The target is a response regulator receiver protein from Methylobacteriaceae.

Target sequence: MPDVALSGRRLLIVEDDYFWAHELLRGSQRVGAMVLGPVGSIRAAVTMLDLNLAVDGAILDIDLRGQQAYAVADRLIERQVPFLFVTGYDAGAIPGSYAAVPRFEKPVTVETVLEAMSALLPAA

Starting antibody Fv, with heavy chain (HC) and light chain (LC) each numbered sequentially: VH: QVQLVQSGAEVKKPGASVKVSCKASGYTFTSFDINWVRQAPRQGLEWMGMIKPKSGGARYAQKFKDRVTMTRDTSTSTVYMELSSLRSEDTAVYYCARDPDDDDPEVDPQYWGQGTLVTVSS VL: DIVMTQTPLSLSVTPGQPASISCRSSESVSVNGLFNSLYWYLHKPGQPPQLLIYLASDRISGVPDRFSGSGSGTDFTLKISRVEAEDVGVYYCMQDLKGLPTFGGGTKVEIK

The two are predicted to dock like this:
Amino acid sequence: MPDVALSGRRLLIVEDDYFWAHELLRGSQRVGAMVLGPVGSIRAAVTMLDLNLAVDGAILDIDLRGQQAYAVADRLIERQVPFLFVTGYDAGAIPGSYAAVPRFEKPVTVETVLEAMSALLPAA
Amino acid sequence: QVQLVQSGAEVKKPGASVKVSCKASGYTFTSFDINWVRQAPRQGLEWMGMIKPKSGGARYAQKFKDRVTMTRDTSTSTVYMELSSLRSEDTAVYYCARDPDDDDPEVDPQYWGQGTLVTVSS
Amino acid sequence: DIVMTQTPLSLSVTPGQPASISCRSSESVSVNGLFNSLYWYLHKPGQPPQLLIYLASDRISGVPDRFSGSGSGTDFTLKISRVEAEDVGVYYCMQDLKGLPTFGGGTKVEIK
């Protein structure tokens, strides 16, 4: 049964691992969400967010091509877009300003990530 | 000052392997991915693959995936590209290149090694 | 692999005249119809490649406004409105849609 909280929602996916990004894309589409991206770089993600597109939620890797994606997180906070982190085992300490942001370490299932995203979004 | 210093020129016979090194300095080695690009005579730039120094993970162009291996040594801030089963068409200058700062590429641009000529001849 | 085809192979341009370089990809490099993962580089001998245009049309800060990129999907163009001596070199398009970059064959621009 698709999750009603995600049906019709616009989800931004920021991830540089093509296989994992594609799994998230397919899982999101199966529950009726619309996906922006996936994009694999900070520059592409920021460019997309700066186009003033409607974004309901985001799934964000901290480490994109070895670089920290906190510029993307800051844009999401500024726009009041709920988001969560999905990142690799070796991700370091997350700055205290993001302490309230849910974080998942890979490996993690697409189902687990989407359930968490559904919990972050306001009821329709 | 960001620098990428590559190993010297090599002459190889067909069927041999070559391993080119690229020593990085002037920045945090694990914070930027390193690409390998070659330029054969009378040809343009050809991306061969990249390595993530933090994890050691690599991605390779389809053309090279069965013959190329990229590795790194974080203790010496060095990446390596090894190309096996060499053919005459592998004669080229091989470059390592660090990704630019994705947030501000004009301030912290892509940096290139000096190039390593690999000549494959009988 | 996504194959990038550039035309022409070379241009000989009178100073002050325009130049136009075409790049065609074997499959679409568009993301959601919102941007294109397509980049233009200038490579001068003895220097590293220089990024000029990212996402098909956006100039890197500091690149002169005589350079412009356009196109979408599979067909892209780099234009130089007035070629200057400093613009000589080999221009490459590159795509990076799936994190597996491929370059076009290059277009050599010369002053006649």

Every structure and every effect on binding here comes from a prediction model, and none is measured.

HC K54→N, in CDR-H2, leaves the predicted hold on the target about as it is in the starting design. The lysine only grazes target D63 and D90, while the shorter, neutral asparagine forms a hydrogen bond to D63. A loose charge attraction seems to be traded for a polar contact of similar worth. The starting design remains the incumbent, the best so far and the one on which the next variant is built.

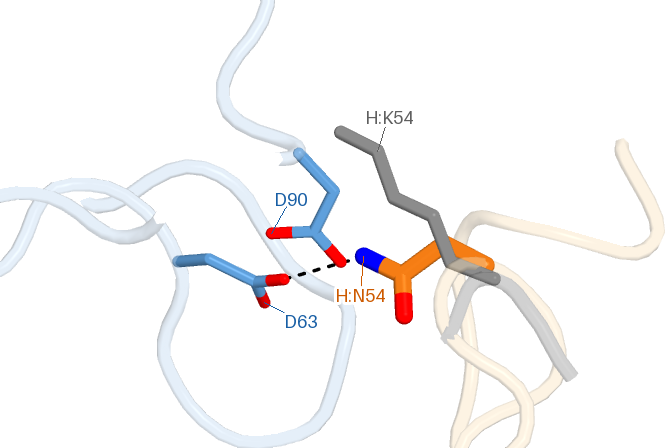
HC K54→N, with the old side chain in gray, the new one in orange, and target D63 and D90 in blue. The close-ups each come from a single predicted structure, whose polar contacts are dashed; the text goes by what most predictions agree on, which may be fewer bonds.

LC D96→T, in CDR-L3, is predicted to make a far worse binder. The aspartate forms a salt bridge with target R65, and with threonine the model cannot place the antibody reliably. Threonine can hydrogen-bond but has no charge, which suggests that pairing this arginine with a carboxylate matters greatly.

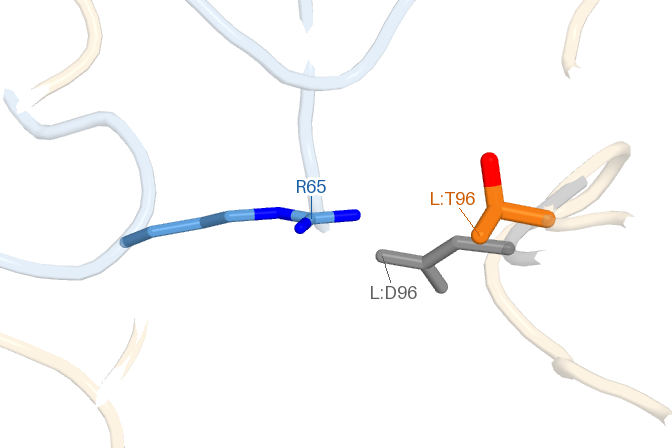
LC D96→T, shown with target R65.

The computed effect of HC D103→S, in CDR-H3, is an improvement in binding. The aspartate brushes target I42, R43 and A71, and the serine touches target I42 and Q67 just as lightly. Neighbouring HC D102 even loses backbone-mediated hydrogen bonds with target I42 and R43, so the contacts do not explain the gain. One possibility is that removing a charge from a run of aspartates eases repulsion within the loop. This variant becomes the incumbent.

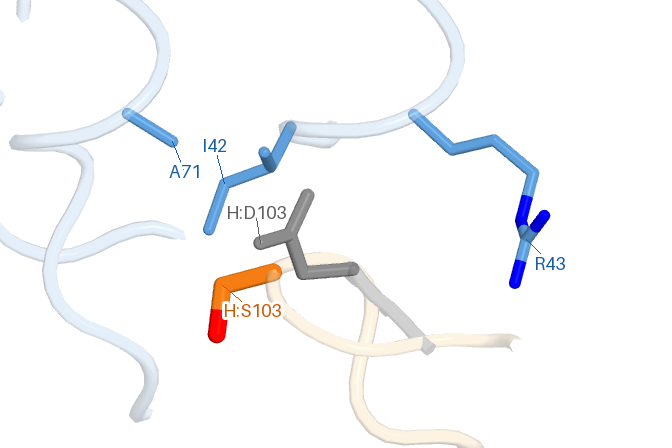
HC D103→S beside target I42, R43 and A71.

LC K98→Y, in CDR-L3, leaves the modelled hold looser than the incumbent's. The lysine rests against target Y18, and the tyrosine keeps that contact while also reaching target H22. Touching more of the target is not always a benefit: the lysine's flexibility or charge may suit this spot better than a rigid ring.

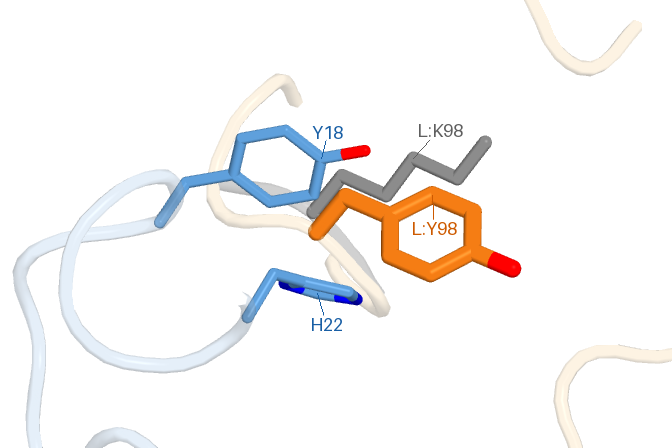
LC K98→Y, with target Y18 and H22.

LC N32→Y, in CDR-L1, makes for a much worse binder in the prediction. The asparagine hydrogen-bonds to the backbone of target V35 and G37 and lies against target L36, whereas the tyrosine variant has no dependable bound arrangement. A small amide can both donate to and accept from exposed backbone, and a bulky phenol probably cannot reproduce that geometry.

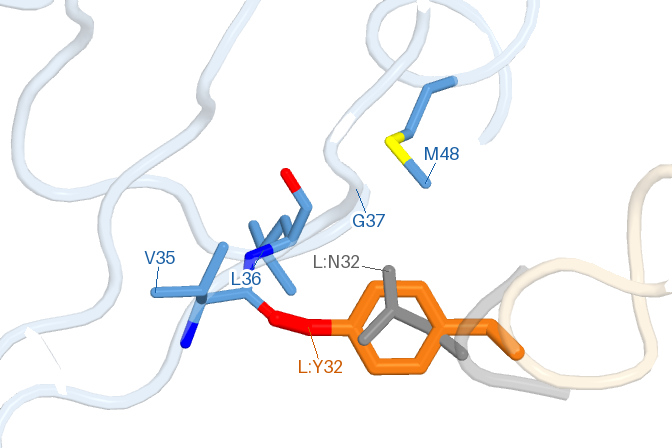
LC N32→Y among target V35, L36, G37 and M48.

Judged against the incumbent, HC D104→G in CDR-H3 improves predicted binding. The aspartate has no lasting contact with the target, and the glycine only skims target R43, but their neighbours rearrange. HC D102 gains side-chain hydrogen bonds to target S41 and Q67 while giving up its backbone bond to Q67, and HC S103 replaces it against target I42. LC L34 also loses its contact with target M48. Glycine's backbone freedom plausibly lets the loop settle better, and the mutation joins HC D103→S in the incumbent.

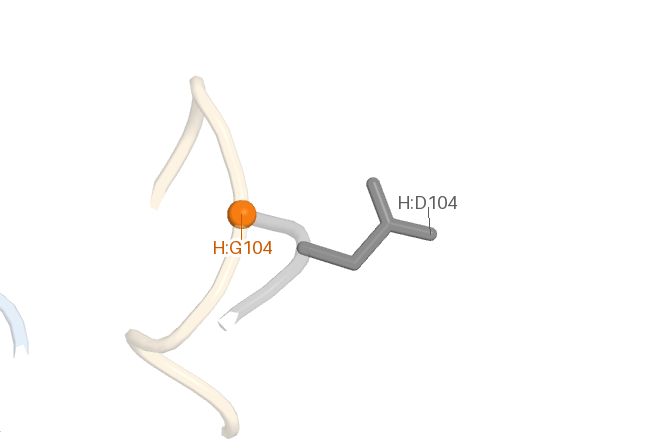
HC D104→G, with no target residue near enough to be drawn.

HC D99→I, also in CDR-H3, is expected to leave the hold far looser. The aspartate makes only slight contact with target R65, yet the isoleucine variant yields no trustworthy model of the complex. The carboxylate may help balance that arginine's charge or support the loop's shape, and a branched hydrocarbon would be a poor substitute in either role.

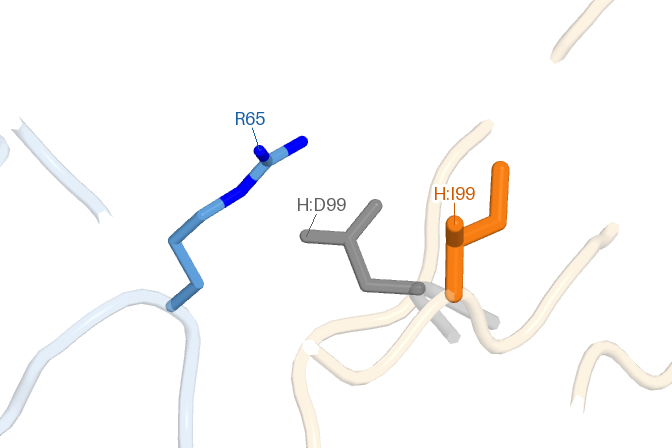
HC D99→I next to target R65.

HC P105→E, further along the same loop, makes for an essentially unchanged binder in the model. Both proline and glutamate hydrogen-bond to target R43 through their backbone. Such a bond needs no particular side chain, which may explain the tolerance, and the added charge forms no salt bridge. The proline stays.

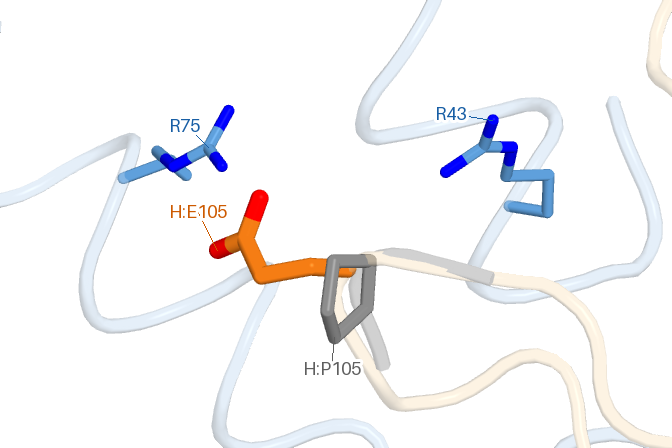
HC P105→E, shown with target R43 and R75.

The predicted effect of HC S31→D, in CDR-H1, is about neutral. Either residue makes a backbone-to-backbone hydrogen bond with target Q67. A salt bridge appears elsewhere, between HC K54 and target D63, but brings no clear advantage, perhaps because water competes well for those charges. The incumbent keeps its serine.

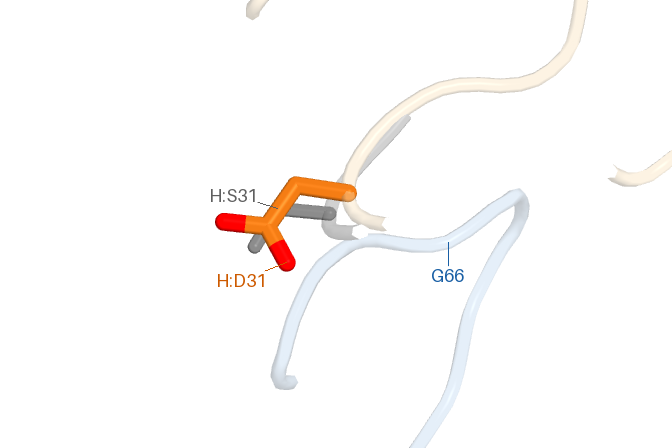
HC S31→D beside target G66.

LC D58→Q, in CDR-L2, leaves the computed hold much as it was. A salt bridge with target R43 gives way to a hydrogen bond with target T47. Elsewhere, the backbones of HC D102 and G104 gain bonds to target Q67 and R43 respectively, and LC L34 regains target M48. Meanwhile HC D102 loses its bond to target S41, and HC S103 comes off target I42. The exchanges appear to cancel, and the mutation is not kept.

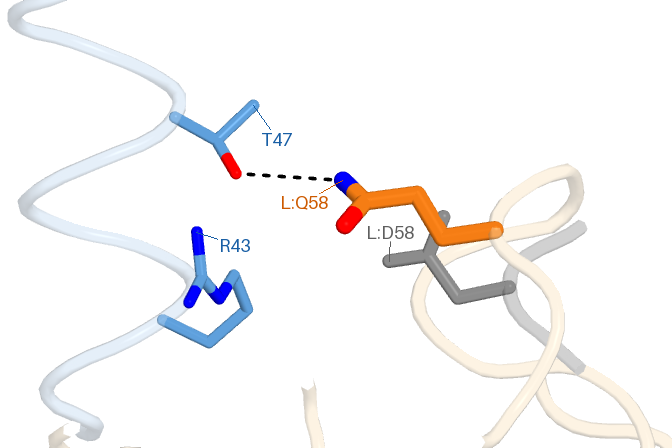
LC D58→Q, with target R43 and T47.

HC G104→Y is modelled as a worse binder than the incumbent. Where glycine lightly touches target R43, the large ring finds no stable partner. HC D102 recovers its backbone bond to target Q67, and LC L34 gains contacts with target M48 and L53, but these do not compensate. Glycine outperforms both aspartate and tyrosine here, which points to a need for small size or flexibility, beyond simply removing a charge.

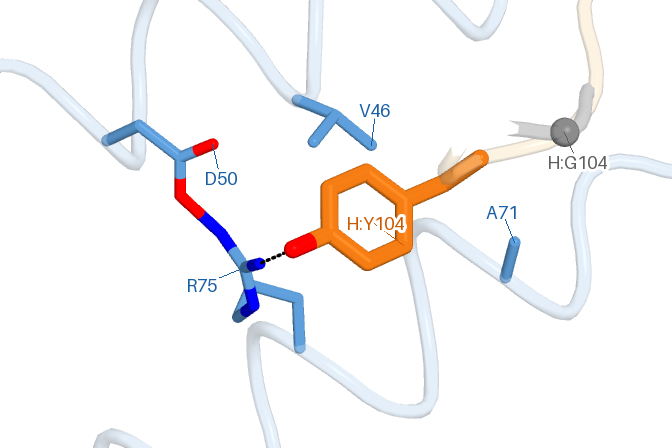
HC G104→Y, shown with target V46, D50, A71 and R75.

The effect of LC F35→V, in CDR-L1, is a large improvement in predicted binding. Valine sits against the same helical patch as phenylalanine: target A44, T47 and M48. What changes is the surrounding loop, as LC V31 now meets target V39 and M48, and LC N32 also reaches M48. The likely reading is that the ring holds its neighbours away, while a compact hydrophobic side chain lets them close in. This variant becomes the incumbent, carrying both CDR-H3 mutations with it.

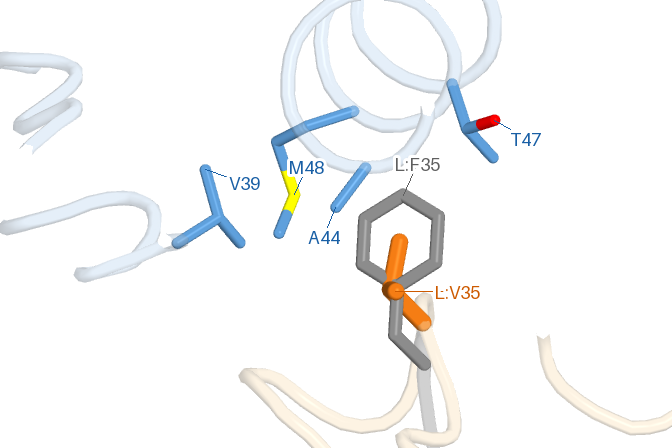
LC F35→V among target V39, A44, T47 and M48.

HC S31→T leaves the expected hold about level with the new incumbent's and is not adopted. The backbone-to-backbone hydrogen bond with target Q67 survives the added methyl group. Serine, aspartate and threonine all behave alike here, as befits a contact made by the main chain.

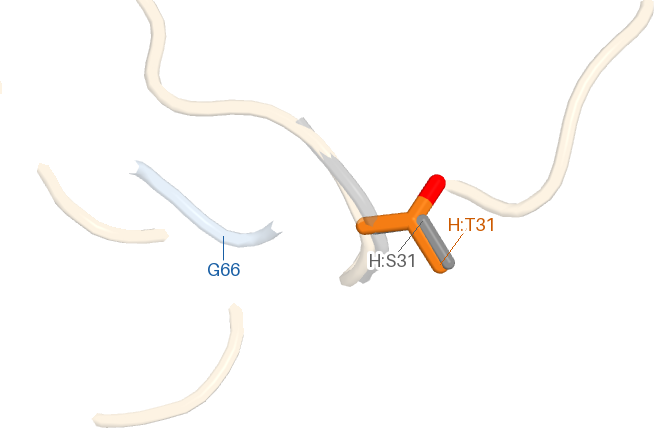
HC S31→T next to target G66.

LC L97→V, in CDR-L3, makes for a binder of much the same predicted strength. Leucine has no consistent contact with the target, and valine only brushes target Y18. Although it lies between the sensitive LC D96 and K98, this side chain seems to contribute little directly. Leucine is retained.

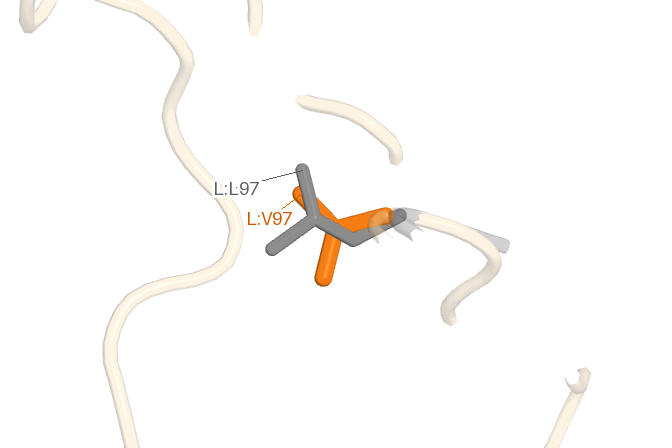
LC L97→V, with no target residue close enough to appear.

The modelled effect of LC N32→F is a reduction in binding. Phenylalanine still lies against target L36 and M48, but it cannot make the hydrogen bonds to the backbone of target V35 and G37, and LC V31 loses its contact with target M48. Both aromatic replacements fare worse than asparagine, supporting a role for the small amide. Tyrosine's drop is larger, but it arises in a different incumbent, so the difference cannot be assigned to its hydroxyl.

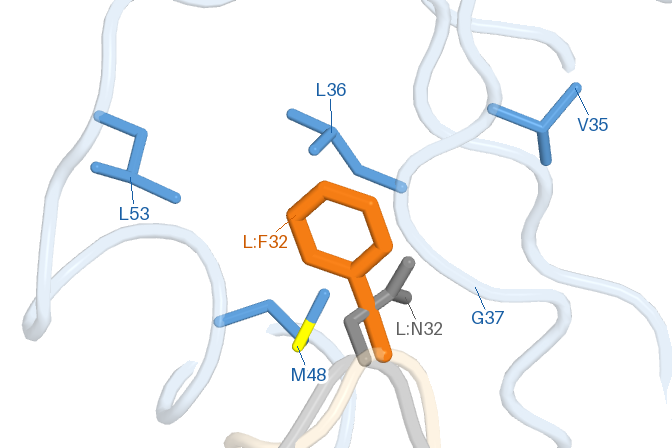
LC N32→F, with target V35, L36, G37, M48 and L53.

LC V31→I, in CDR-L1, leaves the predicted hold roughly where it stands. Both side chains nestle against target G37, V39 and M48, and a contact appears far away between HC K54 and target Y89. The patch apparently has room for an extra carbon without rewarding it, so valine stays.

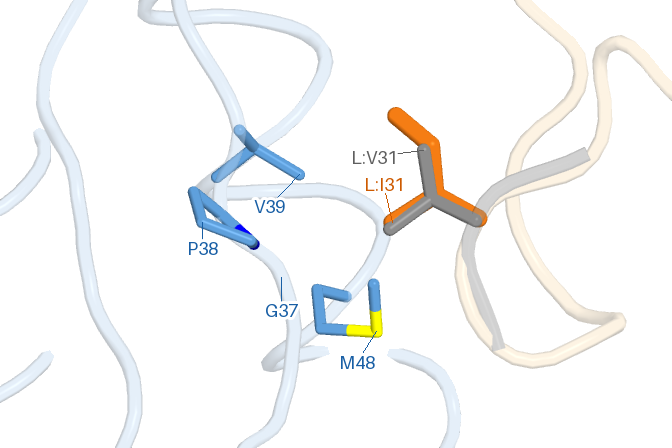
LC V31→I beside target G37, P38, V39 and M48.

LC L34→Y, in the same loop, is computed to give a practically unchanged binder. Leucine leans on target M48 and L51, and tyrosine keeps both while extending to target L53. Either an aliphatic or an aromatic group seems able to cover this hydrophobic surface, and the incumbent stands.

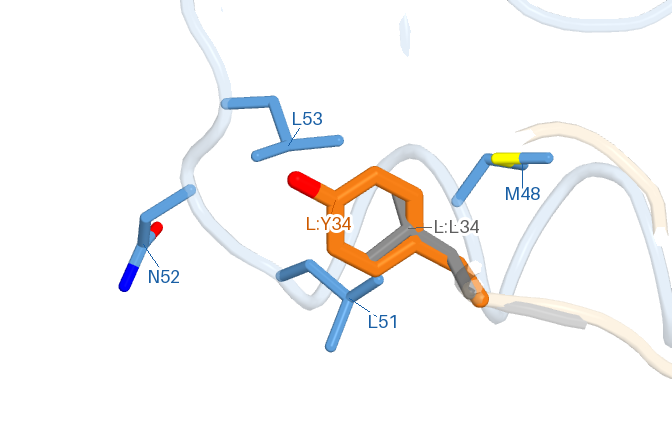
LC L34→Y, shown with target M48, L51, N52 and L53.

The best design overall combines HC D103→S, HC D104→G and LC F35→V, and is predicted to bind far better than the start.

Its sequence: VH: QVQLVQSGAEVKKPGASVKVSCKASGYTFTSFDINWVRQAPRQGLEWMGMIKPKSGGARYAQKFKDRVTMTRDTSTSTVYMELSSLRSEDTAVYYCARDPDDSGPEVDPQYWGQGTLVTVSS VL: DIVMTQTPLSLSVTPGQPASISCRSSESVSVNGLVNSLYWYLHKPGQPPQLLIYLASDRISGVPDRFSGSGSGTDFTLKISRVEAEDVGVYYCMQDLKGLPTFGGGTKVEIK

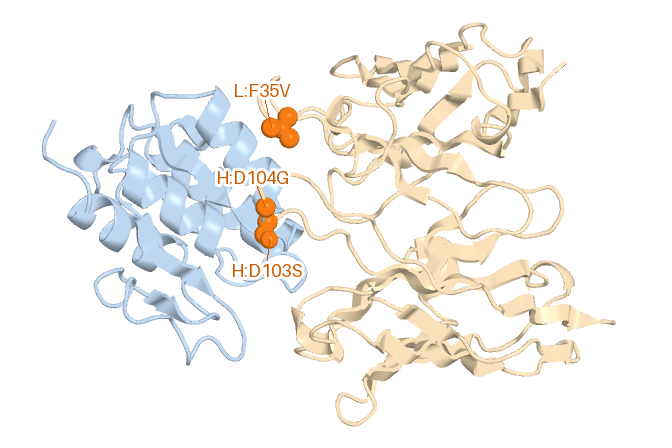
The whole final complex, with the target in pale blue, the binder in pale orange, and the side chains that differ from the start as orange spheres.

The predictions favor a binder that complements the target's charged loops. In the best design, the aspartates at LC 96 and HC 99 both form salt bridges with target R65, and the uncharged replacement tried at each is very costly. HC K52 pairs with target D16 and D63, though no variant tests it. Against target Y18, lysine is preferred to tyrosine at LC 98.

Around target M48, they favor a close-fitting CDR-L1: valine at LC 35, valine or isoleucine at LC 31, leucine or tyrosine at LC 34, and asparagine at LC 32 to bond with the backbone of target V35 and G37. In CDR-H3, HC D102 engages target S41, R43 and Q67, and the loop does best with small, uncharged residues after it, serine at HC 103 and glycine at HC 104. HC 31 and HC 105 tolerate the replacements tried, probably because their hydrogen bonds use the main chain.

What the predictions disfavor is removing the acids that face target R65, keeping aspartates at HC 103 and 104, and placing aromatic rings at LC 32, LC 35, LC 98 or HC 104.